The antibody Fv in this study covered two neighbouring surfaces of a bacterial AP2 domain-containing protein. One was a helix face on which acidic side chains mingled with hydrophobic ones. The other was a patch of strands with a short, glycine-bearing loop.

Target sequence: MATLEKNPPVHKIQNGRVQASIWEQTSEKGKFLSVTFKIGYQQQSEWKNGHSYQAHELDALIDTAIDAKEWMRQHRLSKAKAA

Starting design: VH: EVQLVESGGGLVQPGGSLRLSCAASGYTFSIRSIHWVRQAPGKGLEWVGMIYPSYGHTRFNPNFKDRFTISADTSKNTAYLQMNSLRAEDTAVYYCATSSEPNTAFDYWGQGTLVTVSS VL: DIQMTQSPSSLSASVGDRVTITCKSSQSLQLIDSDDNGLAWYQQKPGKAPKLLIYWASTLQSGVPSRFSGSGSGTDFTLTISSLQPEDFATYYCQQYYQTHRTFGQGTKVEIK

Folding the sequences together gives this model.
């Protein structure tokens, strides 16, 4: 039986046009969280994503990273996975 | 239970200074942002700024032109709003607020403390 | 800054009435690749702090009566009270949290007719 193995992010956080996606990952030591960032803009009613930031976009990136870090601290998975 | 208690309000002359306190309890202080919101008599709500206590990271409403600063003392579970060069237009009830999740709506507010700037 | 404009500024209504308040933002509050919008509604009674009613535009805060509902997306949002009760006479504020710099609507006062 085949299934789609991709799981969506467990959480998303966004400030302005900068979005963090938080993912649950599995390693041999147990489950942990990781985060990815993207910056979005709309073209003709469609979102387009990028990885480059102009200087005026960095405050949004900083704020989003801090929010993601605090969410991940509040929802730590490694604390529940002892040896 | 999450509680926020503001203190330090009072009467001050124009050009004076005042420091407000927001004492927090019922949660891990260092992991939530604290926001200051004010309300002039008969007026709406205005966001003043915020701090993440663990990092000292702050953001401010630019309307205050560096007259206000926000700090925190994690050993006392308290955030502070330092207000300098006060003007009559700064007369307001000052609230502190926080949210259960990062960068969401404010589900906890203090009772507010009144600042009156009058000659 | 994202400007938030509420309509009306005040209204008079009777117990049992359906009340609708609108909030318009100067830019979209919709998150990337999401139906979520960074928009909240608060209730405030005289001498009291604001109380959160609705977040993510349409999610009811715990302990808030089901007669309150929120709707809308992008730049246009609505708070609805399906059957107004005596305790609902208050001022209501919308707030965006799309940006770290929060902004509020000017408020809508709901008064007894």
């Amino acid at each position: 039986m085949a299934t789609l193995e991709k799981n969506p992010p467990v959480h998303k956080i966004q400030n302005g046009r900068v979005q963090a996606s938080i993912w649950e990952q599995t390693s041999e030591k147990g489950k942990f969280l990781s985060v990815t960032f993207k910056i979005g803009y709309q073209q003709q009613s469609e979102w387009k994503n990028g990885h480059s930031y102009q200087a005026h976009e960095l405050d949004a990136l900083i704020d989003t990273a801090i929010d993601a870090k605090e969410w991940m601290r509040q929802h730590r998975l490694s604390k529940a996975k002892a040896a | 239970e999450v509680q926020l208690v503001e203190s330090g309000g009072g009467l001050v002359q124009p050009g004076g200074s005042l420091r407000l306190s927001c004492a927090a309890s019922g949660y891990t202080f260092s992991i939530r942002s604290i926001h200051w919101v004010r309300q002039a008599p008969g007026k709406g709500l205005e966001w003043v700024g915020m701090i993440y206590p663990s990092y000292g990271h702050t953001r401010f409403n630019p309307n205050f032109k560096d007259r206000f600063t926000i700090s925190a003392d994690t050993s006392k579970n308290t955030a502070y709003l330092q207000m300098n060069s006060l003007r009559a237009e700064d007369t307001a009830v000052y609230y502190c607020a926080t949210s259960s999740e990062p960068n969401t709506a404010f589900d906890y507010w203090g009772q507010g403390t009144l600042v009156t700037v009058s000659s | 800054d994202i400007q938030m404009t509420q309509s009306p500024s005040s209204l008079s209504a009777s117990v049992g009435d359906r009340v609708t308040i609108t909030c318009k933002s100067s830019q979209s509050l919709q998150l990337i690749d999401s139906d979520d919008n960074g928009l909240a509604w608060y209730q405030q009674k005289p001498g009291k702090a604001p109380k959160l009613l609705i977040y993510w535009a349409s999610t009811l805060q715990s302990g808030v009566p089901s007669r309150f509902s929120g709707s809308g997306s992008g730049t246009d949002f609505t708070l609805t009270i399906s059957s107004l009760q005596p305790e609902d006479f208050a001022t209501y504020y919308c707030q965006q949290y799309y940006q770290t710099h929060r902004t509020f609507g000017q408020g809508t006062k709901v008064e007894i007719k």

All structures and binding outcomes here came from computation, and none was measured. Numbering runs sequentially along each chain. Binder residues carry the label VH or VL, and unlabelled residues belong to the target.

At the start, VH lay mainly along the helix from Asp59 to Gln74, while VL reached Gln14, Gly16, Lys38 and Trp47. A script made each variant from the running best, initially the starting design.

## Variant 1: CDR-L1

Changing VL Asp33 to Glu pushed predicted binding upward. The aspartate had formed a salt bridge with Lys38. Glutamate kept that bridge, packed against Trp47 and hydrogen-bonded to Asn49.

The extra methylene may have helped the acid reach these strand residues, although hydrogen bonds also rearranged along the distant helix. This variant became the running best.

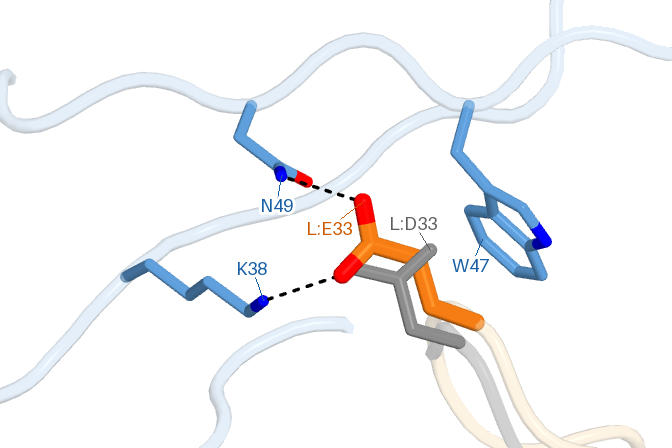
VL Asp33 to Glu is shown with Lys38, Trp47 and Asn49, with the old side chain gray, the new one orange and target residues blue. Here and below, any dashes link polar atoms that lie close in one sampled model; the description keeps to bonds found in a majority of the models.

## Variant 2: CDR-H1

Changing VH Phe29 to Ser would probably have left binding untouched. The phenylalanine had no lasting contact with the target, whereas serine hydrogen-bonded to Arg73. Meanwhile VH Ser30 lost its backbone bond to Arg73, and VH Ile31 let go of Gln74. The gains and losses apparently cancelled, and the edit was not kept.

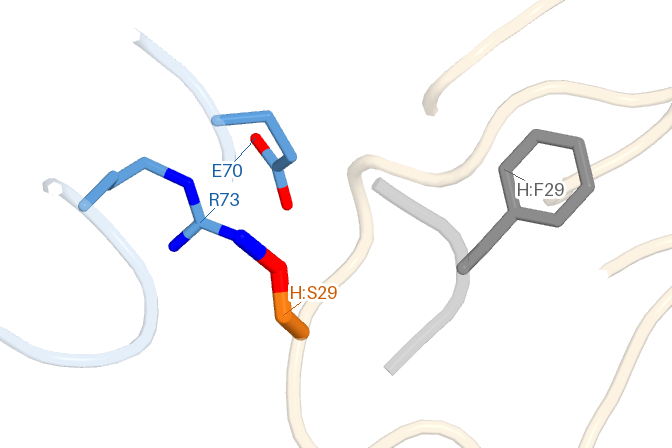
VH Phe29 to Ser is shown near Glu70 and Arg73, with the old binder laid onto the new pose.

## Variant 3: CDR-H3

The VH Ser100 to Asp variant, set against the running best, was an equivalent binder in the predictions. Both residues only grazed Gln74, so the new charge had no evident partner. VH Ile31 stopped packing on Gln74 at no clear cost, and the running best stood.

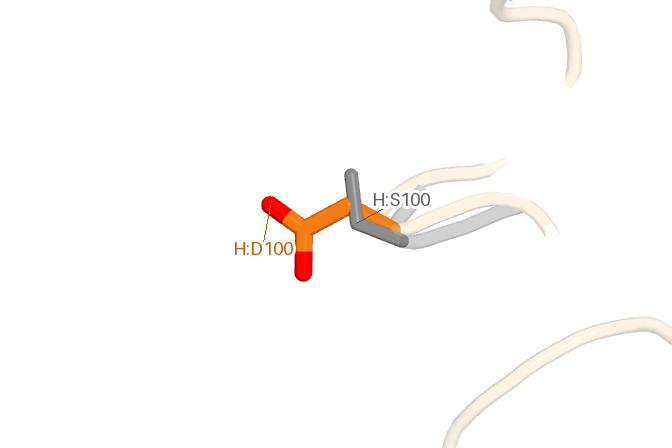
VH Ser100 to Asp is shown, with no target residue close enough to draw.

## Variant 4: Across the VH loops

The variant combining VH Ile31 to Val, VH Tyr52 to Phe and VH Pro102 to Ser was expected to bind about as well as the running best. Valine preserved the contacts with Gln74. Phenylalanine packed on Ile66, Asp67 and Glu70, but lacked the hydroxyl to hydrogen-bond with Asp67.

Serine supplied a bond to Asp67 instead, while giving up the proline's packing on Asp67, Glu70 and Trp71. One loop may thus have compensated for another. None of the edits was retained.

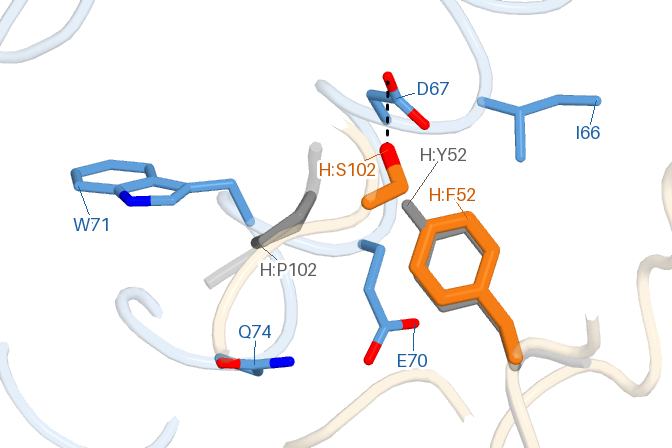
VH Tyr52 to Phe and VH Pro102 to Ser are shown with Ile66, Asp67, Glu70, Trp71 and Gln74.

## Variant 5: CDR-H1, CDR-H2 and CDR-L1

Against the running best, VH Arg32 to Tyr, VH Ser54 to Arg and VL Glu33 to Asp together were predicted to make a better binder. VH Arg32 had hardly reached Gln74, but tyrosine packed on Glu70, Trp71 and Gln74 and hydrogen-bonded to Gln74. VH Arg54 replaced the serine's hydrogen bonds to Glu70 and Arg73 with a salt bridge to Glu70, and packed on Arg73 despite their like charges.

The restored VL Asp33 kept all the glutamate's contacts, so the longer acid was not needed to make them. The VH edits were the likelier source of the gain, though neither was tested alone. All three were carried forward.

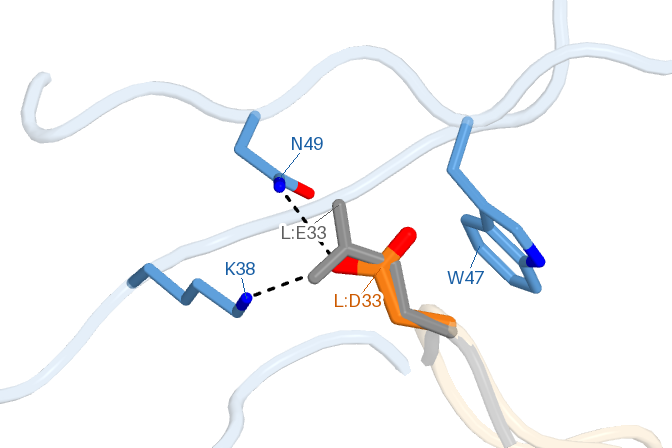
VL Glu33 to Asp is shown with Lys38, Trp47 and Asn49.

## Variant 6: CDR-L1 and CDR-L3

The computed binding call for VL Asp33 to Lys, VL Tyr98 to Arg and VL Thr100 to Leu was a large loss. No reliable pose emerged, leaving only the old contacts to reason from.

Lysine put a positive charge where an acid had paired with Lys38. Arginine replaced a tyrosine that had packed and hydrogen-bonded at Gly16, and leucine could not reproduce the threonine's bonds to Asn15 and Asp63. Any of these could have contributed, and all were discarded.

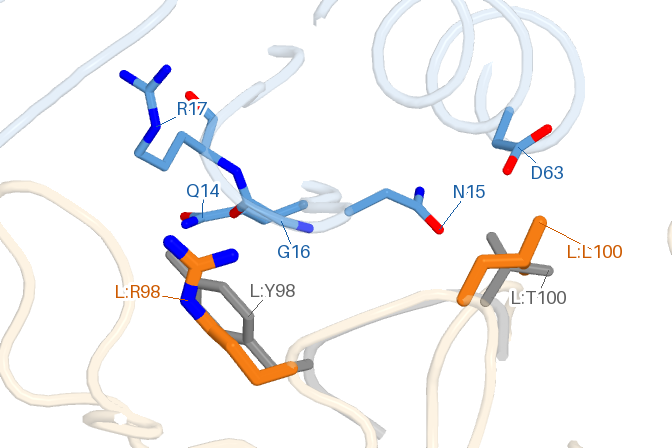
VL Tyr98 to Arg and VL Thr100 to Leu are laid onto the earlier design's pose, beside Gln14, Asn15, Gly16, Arg17 and Asp63.

## Variant 7: CDR-H1 and CDR-H2

Taken together, VH Tyr32 to Phe, VH Arg54 to Ser and VH His57 to Asn pushed modelled binding downward. Phenylalanine merely brushed Gln74, losing both the tyrosine's hydrogen bond and its packing, which suggested that the hydroxyl had helped seat the ring. Serine forfeited the salt bridge to Glu70.

Asparagine lost the histidine's bond to Asp63 and only skimmed Ile62 and Ile66. With the hold on the helix loosened at every edited site, no single edit could be blamed. The variant was dropped.

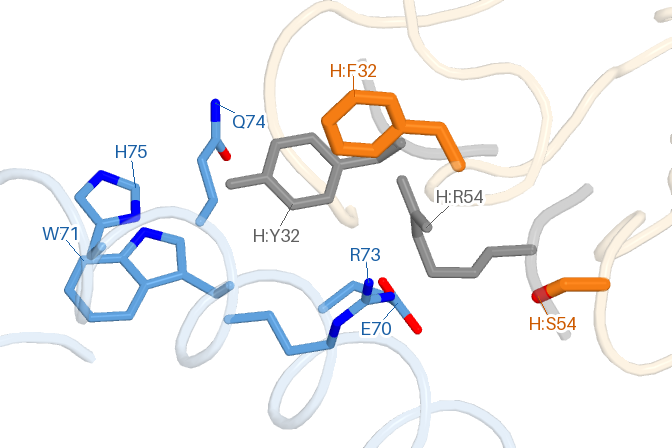
VH Tyr32 to Phe and VH Arg54 to Ser are shown with Glu70, Trp71, Arg73, Gln74 and His75.

## Variant 8: CDR-H3

Had VH Glu101 been changed to Gln, binding would probably have stayed the same. Acid and amide alike made only glancing contact with His11 and Trp71, so the charge seemed to contribute little. The glutamate remained.

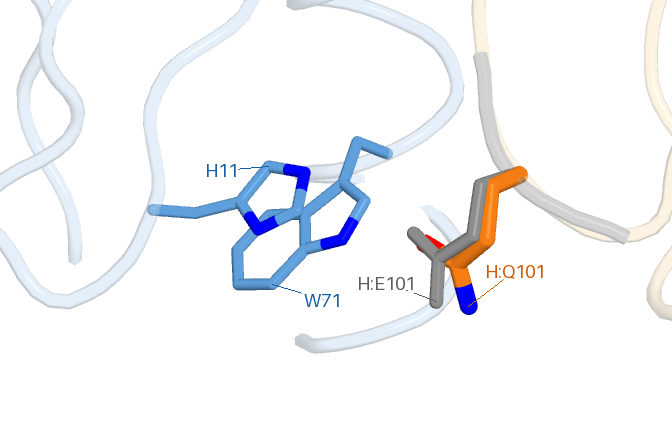
VH Glu101 to Gln is shown with His11 and Trp71.

## Variant 9: CDR-H2, CDR-H3 and CDR-L1

The variant with VH His57 to Tyr, VH Pro102 to Asn and VL Gln30 to Ile, set against the running best, was a far weaker predicted binder. Tyrosine kept the bond to Asp63 and spread its packing over Ile62, Asp63 and Ile66. VL position 30 stayed marginal with either residue.

The clearest local loss was at VH position 102, where proline had nestled against Ile13, Asp67 and Trp71 and asparagine scarcely met Asp67. CDR-H1 also lost backbone bonds to Gln74. Removing the proline's compact ring was a plausible but unproven cause, and the edits were set aside.

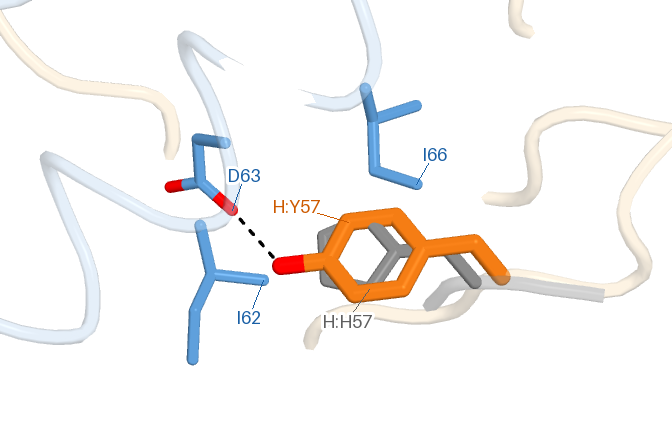
VH His57 to Tyr is shown with Ile62, Asp63 and Ile66.

## Variant 10: CDR-H2 and CDR-L3

The variant carrying VH Arg59 to Lys and VL Tyr98 to His was likely to bind less avidly than the running best. Arginine had bridged both Asp59 and Asp63 and bonded to the backbone of Asp59. Lysine engaged only Asp63, as might be expected when a single amine replaces a broad guanidinium group.

Histidine kept the packing and the backbone-to-backbone bond at Gly16, but lost the tyrosine's additional bond to that backbone. Each edit had thinned a polar network, and neither was kept.

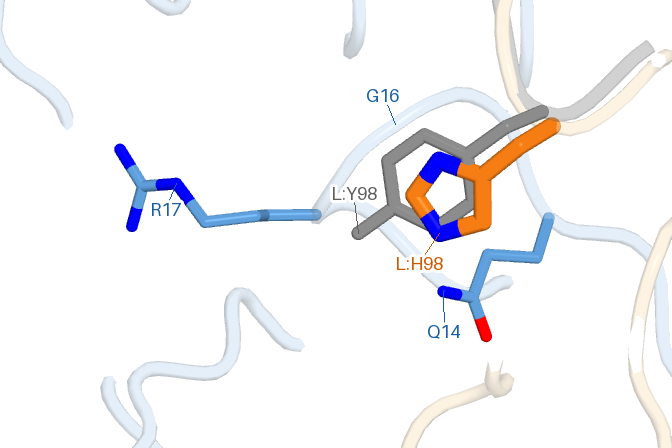
VL Tyr98 to His is shown with Gln14, Gly16 and Arg17.

## Variant 11: CDR-H1 and CDR-H2

Against the running best, VH Phe29 to Ser with VH His57 to Asn was predicted to yield a better binder. Serine preserved the backbone bond to Gln74, and asparagine still packed on Ile66 but gave up the bond to Asp63. VH Tyr52 gained packing on Asp63 and lost it on Glu70.

These contacts did not explain the gain. The serine edit had been neutral in variant 2, and the asparagine edit had been part of the loss in variant 7, so their effects may have depended on context. Both were carried forward.

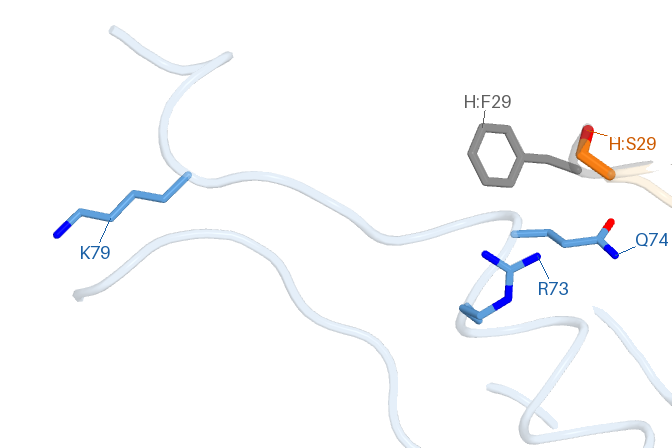
VH Phe29 to Ser is shown with Arg73, Gln74 and Lys79.

## Variant 12: CDR-H3 and CDR-L1

The predicted binding call for VH Pro102 to Val with VL Leu31 to Tyr was a steep loss. Valine still packed on Asp67 and Trp71 but no longer on Ile13, while tyrosine packed on Gln14 as leucine had. VH Ser29 and VH Tyr32 lost their bonds to Gln74.

The local changes looked small for such a drop. An altered loop shape or the bulkier VL residue may have shifted the fit. The pair was rejected.

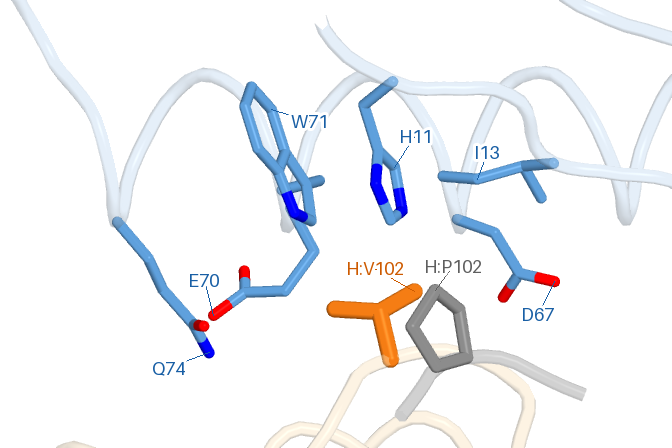
VH Pro102 to Val is shown with His11, Ile13, Asp67, Glu70, Trp71 and Gln74.

## Variant 13: CDR-H3

Changing VH Ser100 to Leu moved predicted binding essentially nowhere. Neither residue held on to the target, so the added hydrophobic bulk found no partner there. VH Tyr32 lost its bond to Gln74 without an evident penalty, and the serine stayed.

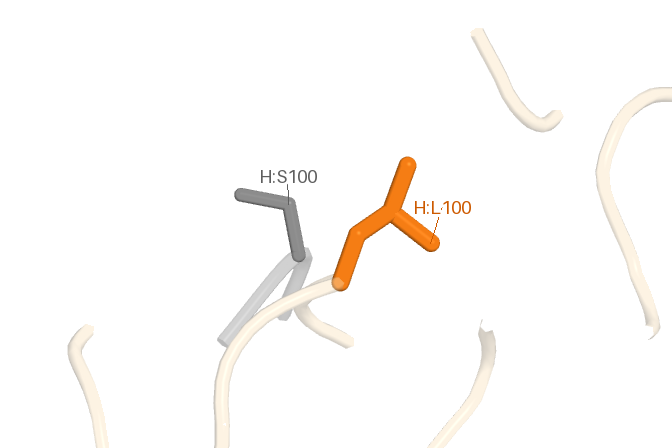
VH Ser100 to Leu is shown, with no target residue within drawing range.

## Variant 14: CDR-L3

If VL Tyr97 were changed to Phe, the models suggested, binding would be unaffected. Neither ring made lasting contact with the target. The bond from VH Tyr32 to Gln74 again disappeared, hinting that it was dispensable by itself. The edit was not adopted.

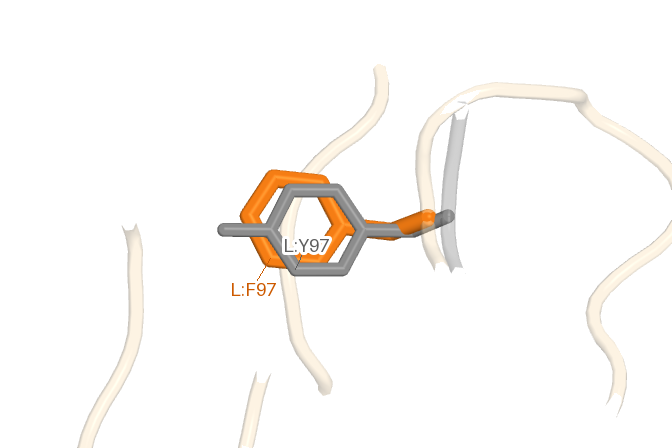
VL Tyr97 to Phe is shown, with no target residue near enough to appear.

## Variant 15: CDR-H2 and CDR-H3

The variant with VH Arg59 to Phe and VH Glu101 to Thr, set against the running best, was computed to be a much weaker binder. It could not be placed on the target with confidence.

Phenylalanine had no way to replace the arginine's salt bridges to Asp59 and Asp63. Because VH Glu101 only grazed His11 and had tolerated glutamine, the lost arginine was the stronger suspect, although threonine was never tested alone. Both edits were dropped.

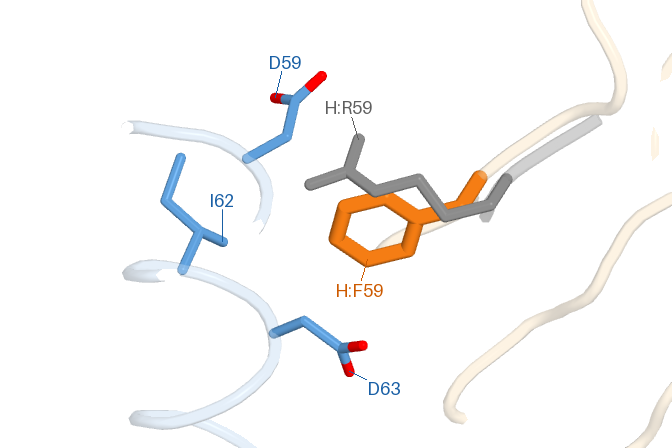
VH Arg59 to Phe is shown with Asp59, Ile62 and Asp63.

## Variant 16: CDR-H1, CDR-H2 and CDR-L1

The variant combining VH Ser29 to Leu, VH Tyr52 to His and VL Ile32 to Tyr was expected to bind less avidly than the running best. Leucine lost the backbone bond to Gln74. Histidine still bonded to Asp67, but surrendered the tyrosine's contacts with Asp63 and its packing on Asp67.

VL Tyr32 reached Asn49, yet lost the isoleucine's packing on Gln14 and Arg17 and its backbone bond to Gln19. The neighbouring VL Asp33 also parted from Lys38, perhaps displaced by the larger ring. The running best was unchanged.

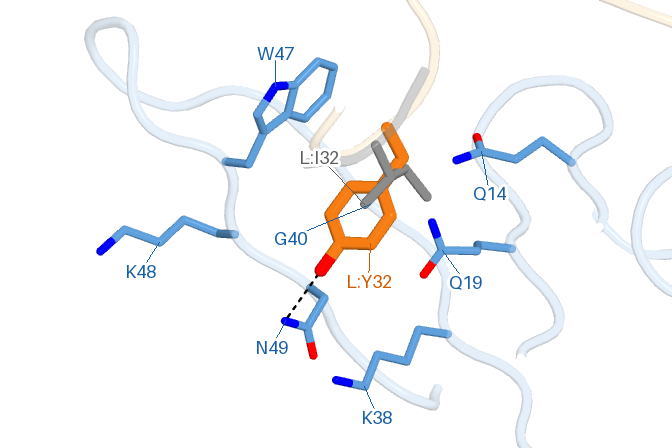
VL Ile32 to Tyr is shown with Gln14, Gln19, Lys38, Gly40, Trp47, Lys48 and Asn49.

## Variant 17: CDR-L3

Against the running best, VL His101 to Glu was predicted to leave binding unchanged. Neither side chain engaged the target steadily, which probably explained why a new negative charge mattered so little. VL Thr100 gained packing on Asp63 to no clear benefit, and the histidine was kept.

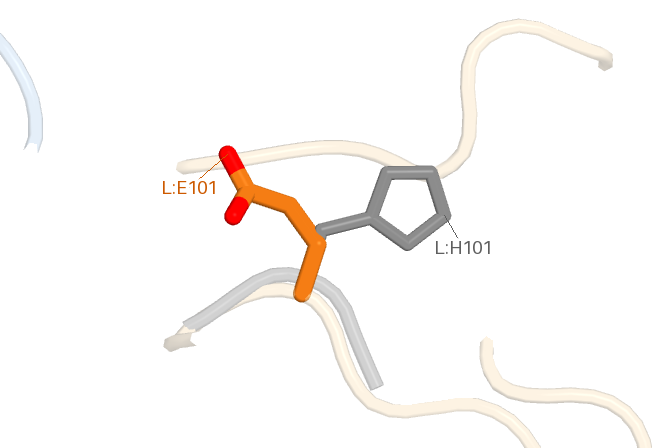
VL His101 to Glu is shown, with no target residue close enough to include.

## Variant 18: CDR-H3 and CDR-L1

The modelled binding call for VH Asn103 to Asp with VL Asp33 to Lys was a severe loss. No trustworthy pose was found. The asparagine had hydrogen-bonded to Asn15 and the backbone of Gln14, whereas aspartate lacked its side-chain donor and brought a negative charge near Asp67.

Lysine again reversed the charge facing Lys38. Both variants carrying it lost their pose, consistent with repulsion, but each contained other edits. This pair was discarded.

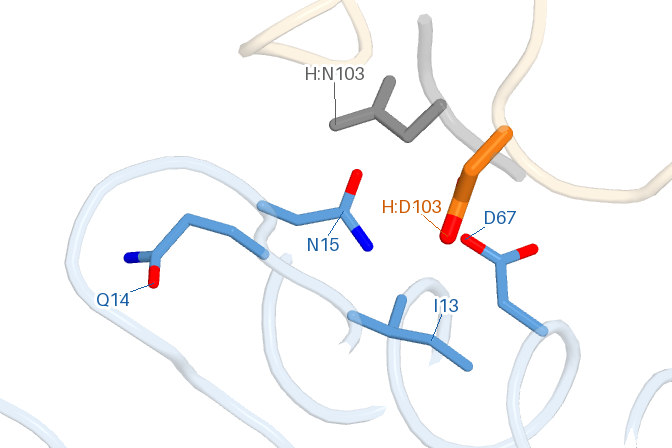
VH Asn103 to Asp is shown with Ile13, Gln14, Asn15 and Asp67.

## What the predictions favored

Variant 11 was the best design overall, with a confidently modelled interface and far better predicted binding than the start. It carried VH Phe29 to Ser, VH Arg32 to Tyr, VH Ser54 to Arg and VH His57 to Asn, while VL had returned to its original sequence.

Final design: VH: EVQLVESGGGLVQPGGSLRLSCAASGYTSSIYSIHWVRQAPGKGLEWVGMIYPRYGNTRFNPNFKDRFTISADTSKNTAYLQMNSLRAEDTAVYYCATSSEPNTAFDYWGQGTLVTVSS VL: DIQMTQSPSSLSASVGDRVTITCKSSQSLQLIDSDDNGLAWYQQKPGKAPKLLIYWASTLQSGVPSRFSGSGSGTDFTLTISSLQPEDFATYYCQQYYQTHRTFGQGTKVEIK

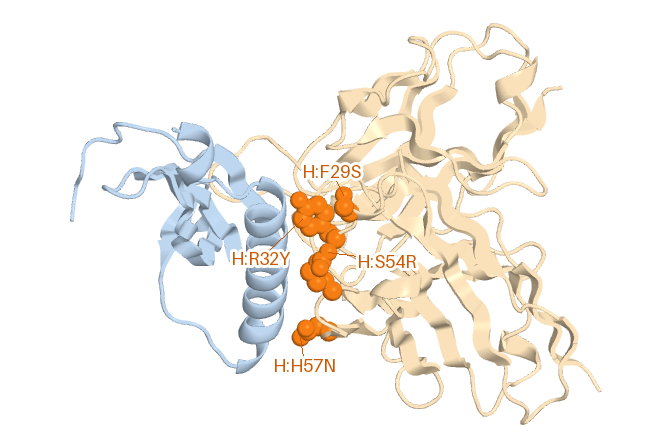
The whole final complex is shown with the target pale blue, the binder pale orange and the side chains that differ from the start as orange spheres.

Along the helix, the predictions favored arginines facing the acids, with VH Arg59 spanning Asp59 and Asp63 and VH Arg54 meeting Glu70. Aromatic rings covered the surface between and beyond them: VH Tyr52 and VH Tyr55 around Ile66, and VH Tyr32 against Trp71 and Gln74. VH Pro102 fitted against Ile13 and Trp71, although serine was tolerated in one combination. VH Ser29 and VH Asn57 were favored as a pair.

On the strands and loop, the favored designs kept an acid at VL position 33 opposite Lys38, a compact hydrophobic VL Ile32 against Gly40 and Trp47, and VL Tyr98 at Gly16. Neutral hydrogen-bonding side chains, VH Asn103 and VL Thr100, served Asn15. The single edits tried at VH positions 100 and 101 and VL positions 97 and 101 offered nothing.

The warnings all came from combined edits and were correspondingly tentative. The predictions argued against a positive charge facing Lys38, an acid at VH position 103, extra bulk at VL positions 31 and 32, asparagine or valine in place of VH Pro102, and the loss of VH Arg59, even to lysine.